Researcher: The site on the target, Killing trait from Gammaproteobacteria, is mostly helical and mixes greasy side chains with charged and polar ones. How does a nanobody cover such a surface when burying polar groups costs them their water?

The target sequence: MSDTSGQDASSDDGNSAQELIQPHVNQSVALAVQSAADLLKNINTIETTVIGVASASWLANPAMVEYKEIIESATKTITFVSENLIKVGEAGASVLKDLKP

The starting nanobody: EVQLVESGGGVVQPGGSLRLSCAASGFAISDYFVSWVRQAPGKGPEWVSSIAGKGSIKLYADSVKGRFTISRDNSKNTLYLQMNSLRPEDTALYYCARDSDDKSGFGLIVSSQGTLVTVSS

A model of the two together, with the target as the first chain:
């Protein structure tokens, strides 16, 4: 990585405030995306286990329709968290775009 | 303001018992699927047990079946986990969680505090 792109935005003193905050913003965005990905991993682990146990219980007692509702809820939670990762990624991209000279 | 606050953890010997409590606020516990999840040191989260919104369905992970009992008291808006015949492998930080319902698509609400259970001789 070169220093050349950071010098074009402005003169000396105005540019140093952006230069001071830019690495922190970059790191904060990366951490937010990593956190959202970790959440998805953890949610997927939990909810797929719930689905497996509920499915086995439903097979043993097919008249109990609440097992189906549990499976559907767990599936929707996985979907919601997957969409959250996309939204965090989009928000992060927007933040980085707004800070570039 | 949705909150879940756990309590009741502690140190017990193998074979001992504890009862965990999870006080919910900001929603009616009877309207949601609510769960216990645990995380042992150095491991990922492990689902323990869930109770369905109307209370007729209780689910357990194979590792705790027959030893743990999930319950709730709707008048106190509180979820419970009765843990019997505790083993060292049950040592973990225990969290309660509200699963999403099909209408909200809101996702999982998990308390950040947890309550620590240590089973040691």
């Amino acid at each position: 990585m070169s220093d050349t792109s950071g010098q074009d935005a402005s003169s000396d003193d105005g540019n140093s405030a952006q230069e001071l905050i830019q690495p922190h913003v970059n790191q904060s965005v990366a951490l937010a995306v990593q956190s959202a990905a970790d959440l998805l991993k953890n949610i997927n682990t939990i909810e797929t286990t719930v689905i497996g146990v509920a499915s086995a219980s439903w097979l043993a007692n097919p008249a109990m329709v609440e097992y189906k509702e549990i499976i559907e809820s767990a599936t929707k939670t996985i979907t919601f968290v997957s969409e959250n990762l996309i939204k965090v990624g989009e928000a992060g991209a927007s933040v980085l775009k707004d800070l570039k000279p | 303001e949705v909150q879940l606050v756990e309590s009741g953890g502690g140190v017990v010997q193998p074979g001992g018992s504890l009862r965990l409590s999870c006080a919910a606020s900001g929603f009616a516990i009877s309207d949601y699927f609510v769960s216990w999840v645990r995380q042992a040191p150095g491991k990922g989260p492990e689902w323990v047990s869930s109770i369905a919104g109307k209370g007729s369905i209780k689910l357990y992970a194979d590792s705790v079946k027959g030893r743990f009992t999930i319950s709730r008291d709707n008048s106190k808006n509180t979820l419970y986990l009765q843990m019997n015949s505790l083993r060292p492998e049950d040592t973990a930080l225990y969290y309660c969680a509200r699963d999403s319902d099909d209408k909200s698509g809101f996702g999982l609400i998990v308390s950040s505090q947890g309550t620590l259970v240590t089973v040691s001789s």

Modeller: Every structure and binding outcome here is computed, not measured. Numbering runs sequentially along each chain, not by an antibody scheme, and residues are the binder's unless marked as the target's.

Researcher: The first step is I57W+L108W. I57 rests against target M64, E66, Y67 and I70, while L108 has no steady contact. What would you expect for binding?

Modeller: Probably a large weakening, so the start remains the working design. No reliable pose emerges. Tryptophan may be too bulky at 57, but the swaps are not separated.

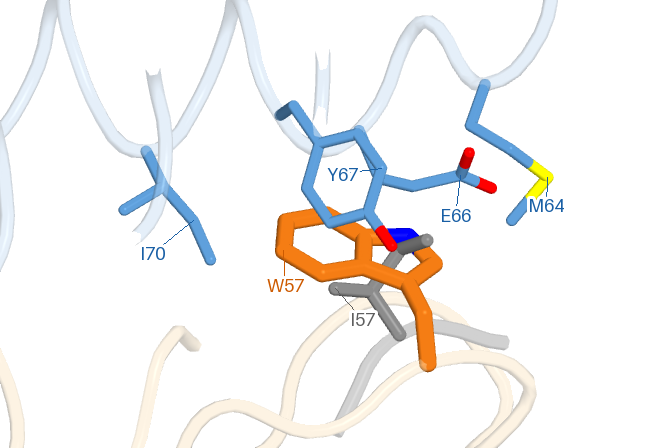
I57W, with the old side chain gray, the new one orange, and target M64, E66, Y67 and I70 blue. Here and below, any dashes link polar atoms that lie close in one sampled model; the text goes by what most predictions agree on, which may be fewer bonds.

Researcher: S56 grazes target E66, and F106 grazes target F80. Is S56G+F106P a stronger binder?

Modeller: Yes, it is predicted to be stronger and becomes the working design. P106 settles against target F80, G56 has no steady contact, and L59 loses target A54. Proline may steady the loop, though either swap could be responsible.

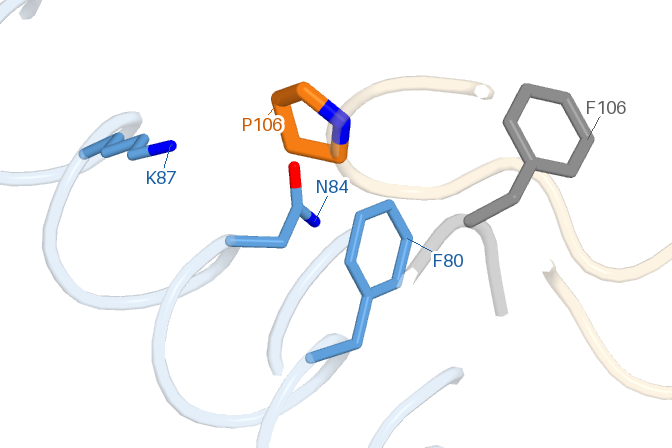
F106P near target F80, N84 and K87, with the old binder laid onto the new pose.

Researcher: G105 brushes target F80, and L108 has no steady partner. Is G105F+L108W worth synthesizing for tighter binding?

Modeller: No, it probably binds worse. W108 meets target I43, I46 and E47, hydrogen-bonding to the last, and K103 reaches target F80. But F105 finds no partner and V37 loses target I46, so the added bulk may disturb existing packing.

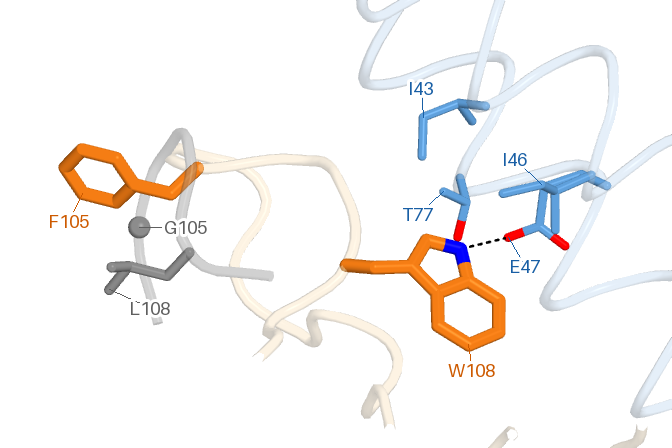
G105F+L108W near target I43, I46, E47 and T77, with the old binder laid onto the new pose.

Researcher: S50 skims target V50, and D99 sits near the like charge of target E47. Could S50F+D99Q cost some grip?

Modeller: No, the predicted grip stays about the same, and we keep the working design. F50 contacts target V50 and I70, and Q99 hydrogen-bonds to target E47. F33 trades target V50 for S73, so gains and losses may cancel.

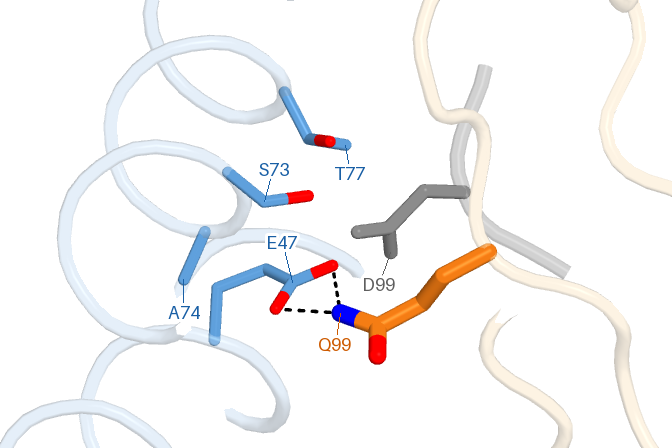
D99Q beside target E47, S73, A74 and T77.

Researcher: F33 lies against target V50 and I70, with D99 still near target E47. Can I order F33P+D99L without losing binding?

Modeller: No, binding likely drops. P33 touches target E69, I70 and S73, and L99 also meets that serine. Losing the aromatic ring or constraining the backbone may outweigh the relieved repulsion and the contacts gained elsewhere.

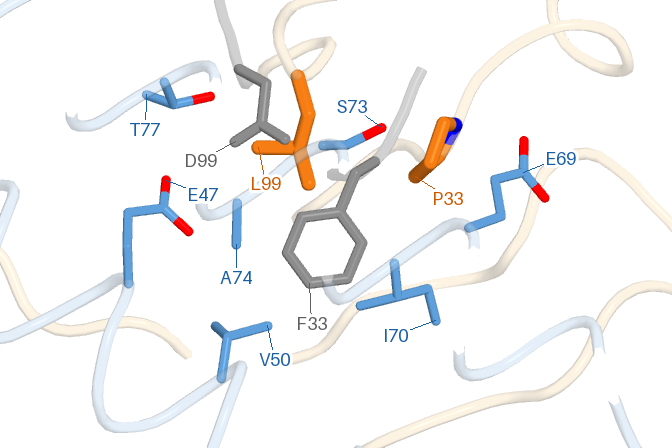
F33P+D99L among target E47, V50, E69, I70 and S73.

Researcher: L59 nestles among target V53, Y67 and I70, and S100 leans on target F80. What should L59D+S100F do?

Modeller: Probably weaken binding greatly. There is no dependable pose, but putting a carboxylate into a hydrophobic patch is a plausible cause.

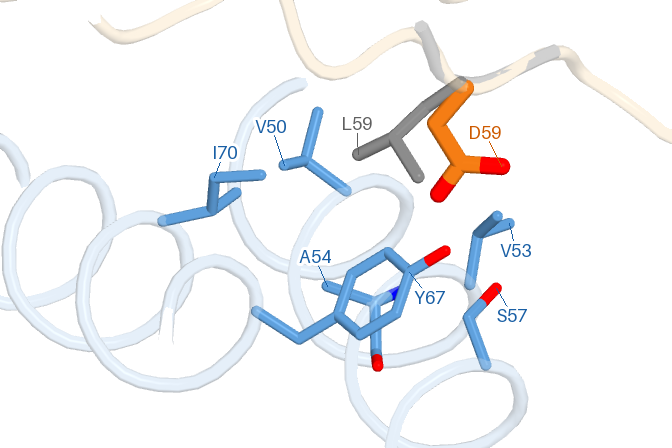
L59D laid onto the earlier design's pose, near target V53, A54, Y67 and I70.

Researcher: L59M+P106L changes that same leucine and the proline on target F80. Is it stronger?

Modeller: No, it is predicted to bind about as well and is not kept. M59 retains the leucine's contacts and adds target A54, while L106 still meets target F80. Both replacements are nonpolar, which probably preserves the fit.

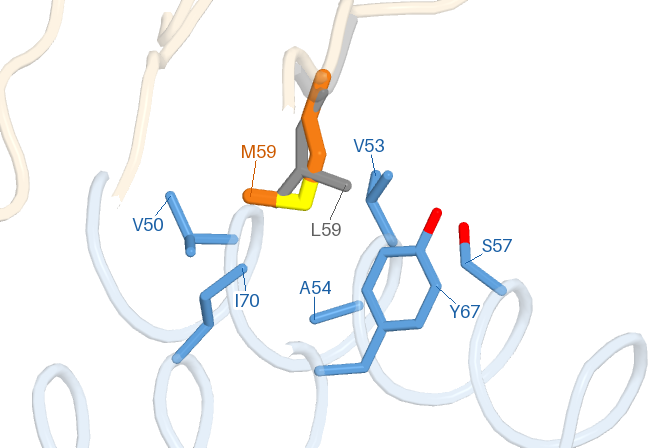
L59M beside target V53, A54, Y67 and I70.

Researcher: A52 touches target I70, and I109 lies on target I43 and T77. Is A52I+I109D worth making?

Modeller: No, it probably binds worse, and its placement is uncertain. Isoleucine may crowd position 52, or aspartate may spoil the nonpolar contact at 109.

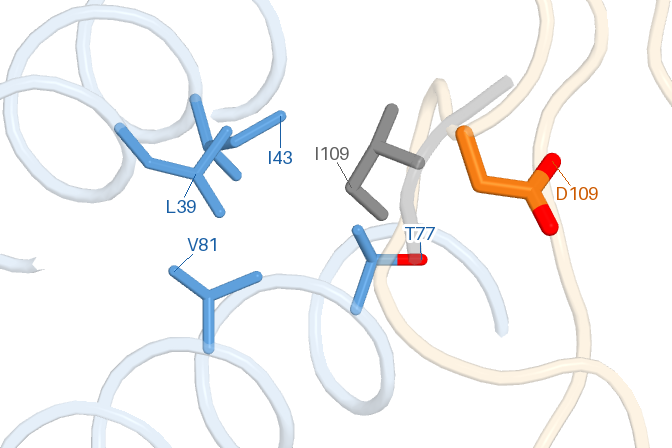
I109D near target L39, I43, T77 and V81.

Researcher: G105 brushes target F80, and P106 sits against it. Could G105L+P106Y loosen the grip?

Modeller: Yes, the modelled grip loosens. Y106 keeps target F80, L105 has no steady partner, and D99 is no longer close to target E47. These contacts do not explain the loss.

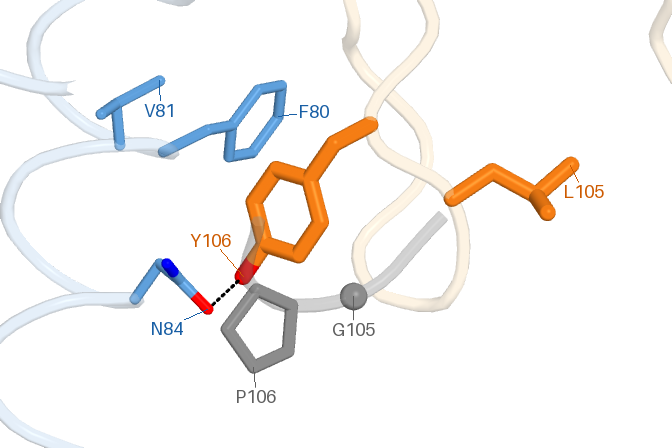
G105L+P106Y near target F80, V81 and N84, with the old binder laid onto the new pose.

Researcher: S100 rests on target F80, which G107 only skims. Can I order S100M+G107Y without sacrificing binding?

Modeller: Yes, binding is expected to hold steady, though the pair is not adopted. M100 contacts target T77 and F80, with a backbone hydrogen bond to the threonine, while Y107 remains peripheral. The extra contact apparently adds little.

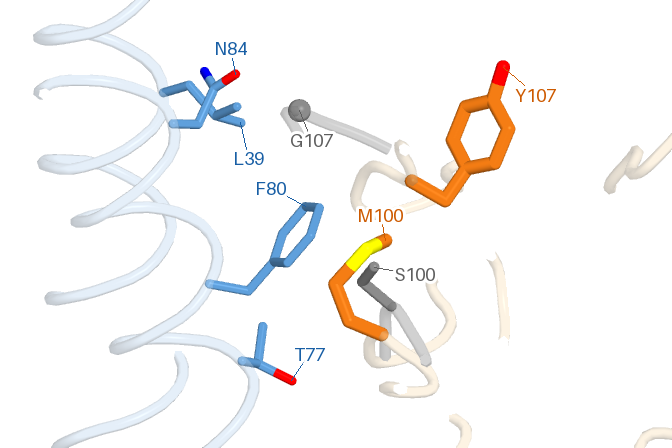
S100M+G107Y near target L39, T77, F80 and N84.

Researcher: L59 contacts target V53, Y67 and I70, whereas S104 has no steady contact. What do you expect from L59K+S104G?

Modeller: Probably much weaker binding. No trustworthy pose emerges. Alongside the aspartate and methionine variants, this suggests that position 59 needs a nonpolar side chain and tolerates neither charge.

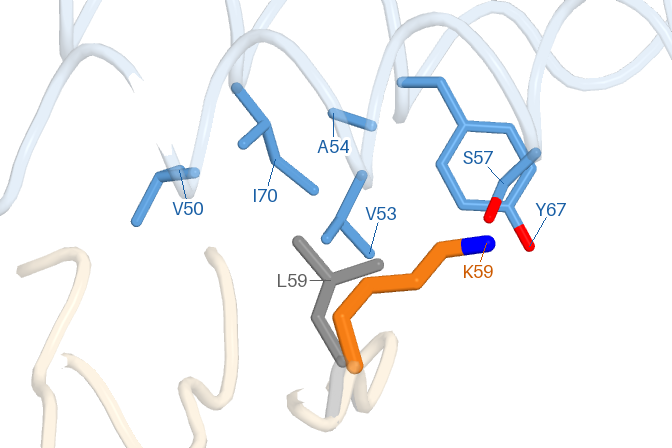
L59K laid onto the earlier design's pose, near target V53, A54, Y67 and I70.

Researcher: F33 covers target V50 and I70, and D99 neighbours target E47. Does F33R+D99E bind more strongly?

Modeller: Yes, far more strongly in the prediction, and it becomes the working design. R33 forms a salt bridge with target E47, hydrogen-bonds to target S73 and lies against target A74. E99 also bonds to that serine, and L59 regains target A54. Giving the target's acid an opposite charge in place of a like one probably helps, though neither swap is isolated.

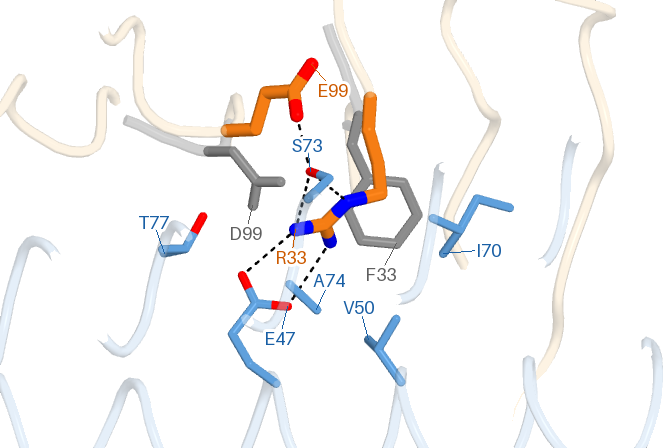
F33R+D99E among target E47, V50, I70, S73 and A74.

Researcher: R33N+P106Y replaces that bridging arginine and a proline now grazing target F80 and K87. Is it worth synthesizing?

Modeller: No, it probably binds worse. N33 keeps the hydrogen bond to target S73, and Y106 contacts target F80 and K87, hydrogen-bonding to the lysine. Those gains seem not to repay the lost salt bridge.

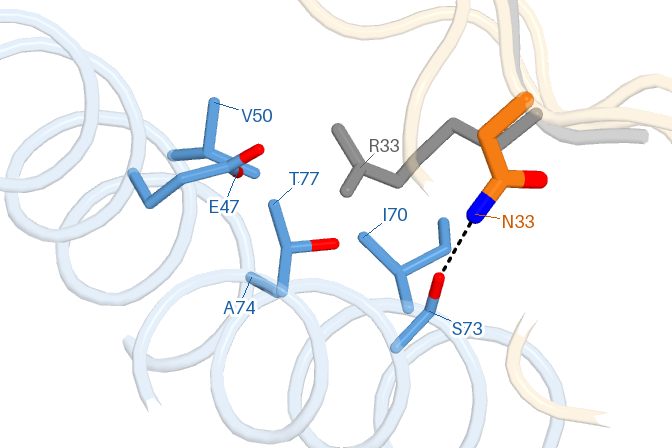
R33N near target E47, S73 and A74.

Researcher: R33 pairs with target E47, and I109 now rests on target I43 and V81. Could R33F+I109D cost grip?

Modeller: Yes, the predicted grip loosens sharply. F33 meets target I70 and S73, D109 has no steady contact, and S100 leaves target F80. Losing the salt bridge and a hydrophobic contact together is the likely reason.

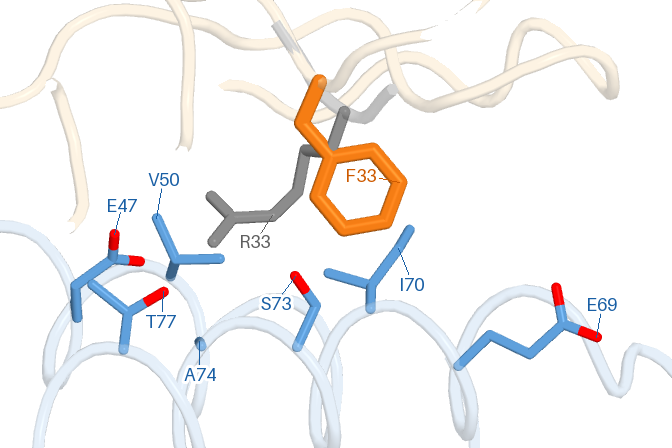
R33F near target E47, I70 and S73.

Researcher: K54 lightly touches target E66 and E69, and G55 has no steady partner. Can I order K54A+G55Y without losing binding?

Modeller: Yes, predicted binding holds steady, and the working design stays. A54 makes no steady contact, Y55 meets target E66, and S100 loses target F80. This edge seems tolerant.

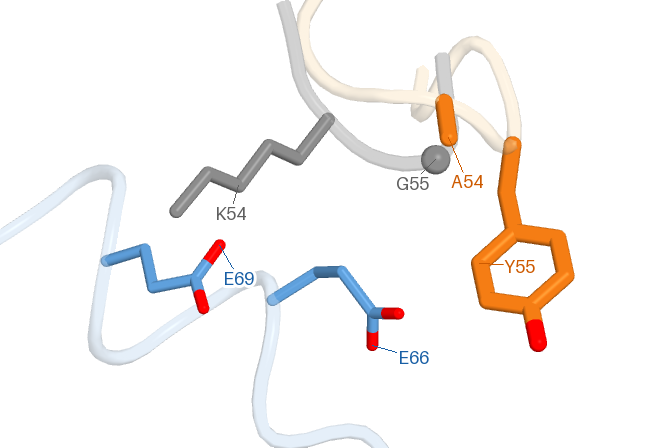
K54A+G55Y beside target E66 and E69.

Researcher: E99 hydrogen-bonds to target S73, and S100 contacts target F80. What would E99Q+S100M do?

Modeller: Probably nothing, so it is not carried forward. Q99 only grazes target S73, while M100 covers target T77 and F80. The acid at 99 looks dispensable, unless methionine compensates.

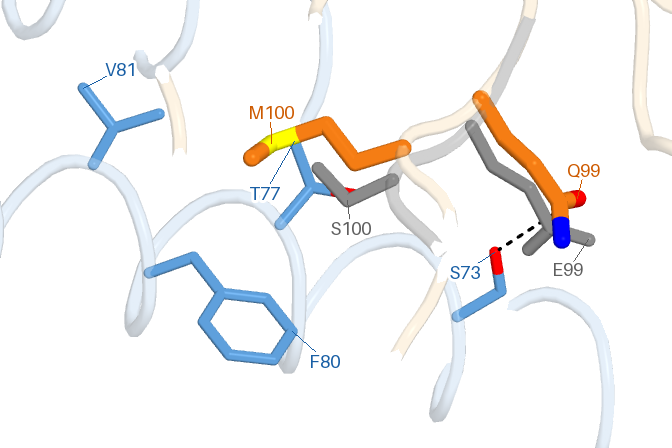
E99Q+S100M near target S73, T77, F80 and V81.

Researcher: G55 lacks a steady contact, while L59 sits among target V53, A54, Y67 and I70. Is G55P+L59D stronger?

Modeller: No, it is predicted to be far weaker, with no reliable pose. Charge at 59 is again the suspect, although proline could also distort its loop.

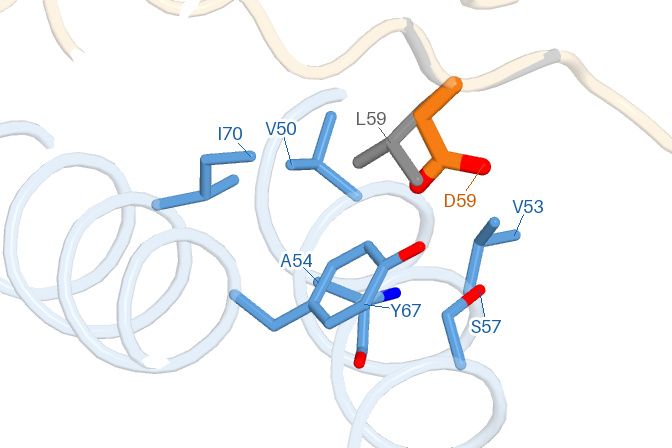
L59D laid onto the earlier design's pose, beside target V53, A54, Y67 and I70.

Researcher: G55T+D102E changes that free glycine and an aspartate salt-bridged to target K76. Is it worth making for tighter binding?

Modeller: Probably not, as computed binding looks unchanged. T55 contacts target E66 and hydrogen-bonds to target E69. However, E102 gives up the bridge to lie on target F80, and I57 loses target M64, so the changes may offset each other.

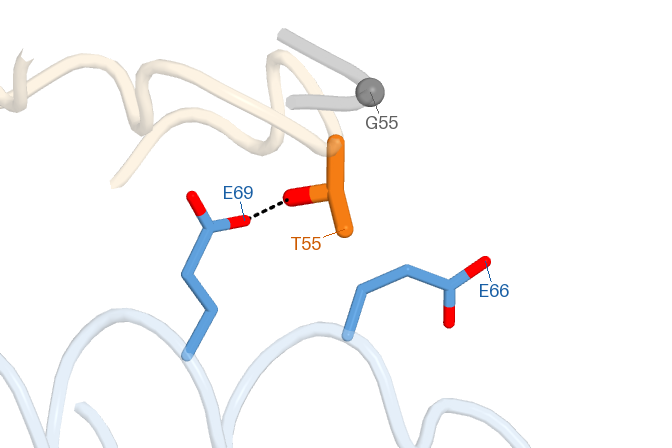
G55T beside target E66 and E69.

Researcher: Which design comes out best overall?

Modeller: The one carrying S56G+F106P and F33R+D99E. It is predicted to bind far better than the start, with moderate confidence in its interface.

Its sequence: EVQLVESGGGVVQPGGSLRLSCAASGFAISDYRVSWVRQAPGKGPEWVSSIAGKGGIKLYADSVKGRFTISRDNSKNTLYLQMNSLRPEDTALYYCARESDDKSGPGLIVSSQGTLVTVSS

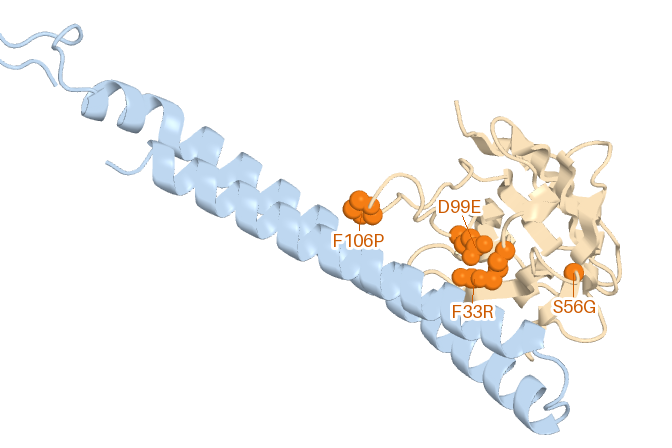
The whole final complex, with the target pale blue, the binder pale orange, and side chains that differ from the start as orange spheres.

Researcher: What does this target want from a binder?

Modeller: The predictions favor hydrophobic coverage with a well-placed positive charge. V37, P45 and W47, never varied, gather around target I46. A52, I57 and a leucine or methionine at 59 surround target I70, and I109 covers target I43 and V81. Arginine at 33 pairs with target E47, with E99 bonding to target S73 nearby. S100 meets target F80, and D102 bridges to target K76.

The swaps come in pairs, so individual preferences are inferences. Still, the predictions argue against either charge at 59, aspartate at 109 and removing R33. Variants with tryptophan at 57 or 108, bulk at 105 or tyrosine at 106 also fare worse. They favor matching each patch's chemistry over simply adding contacts.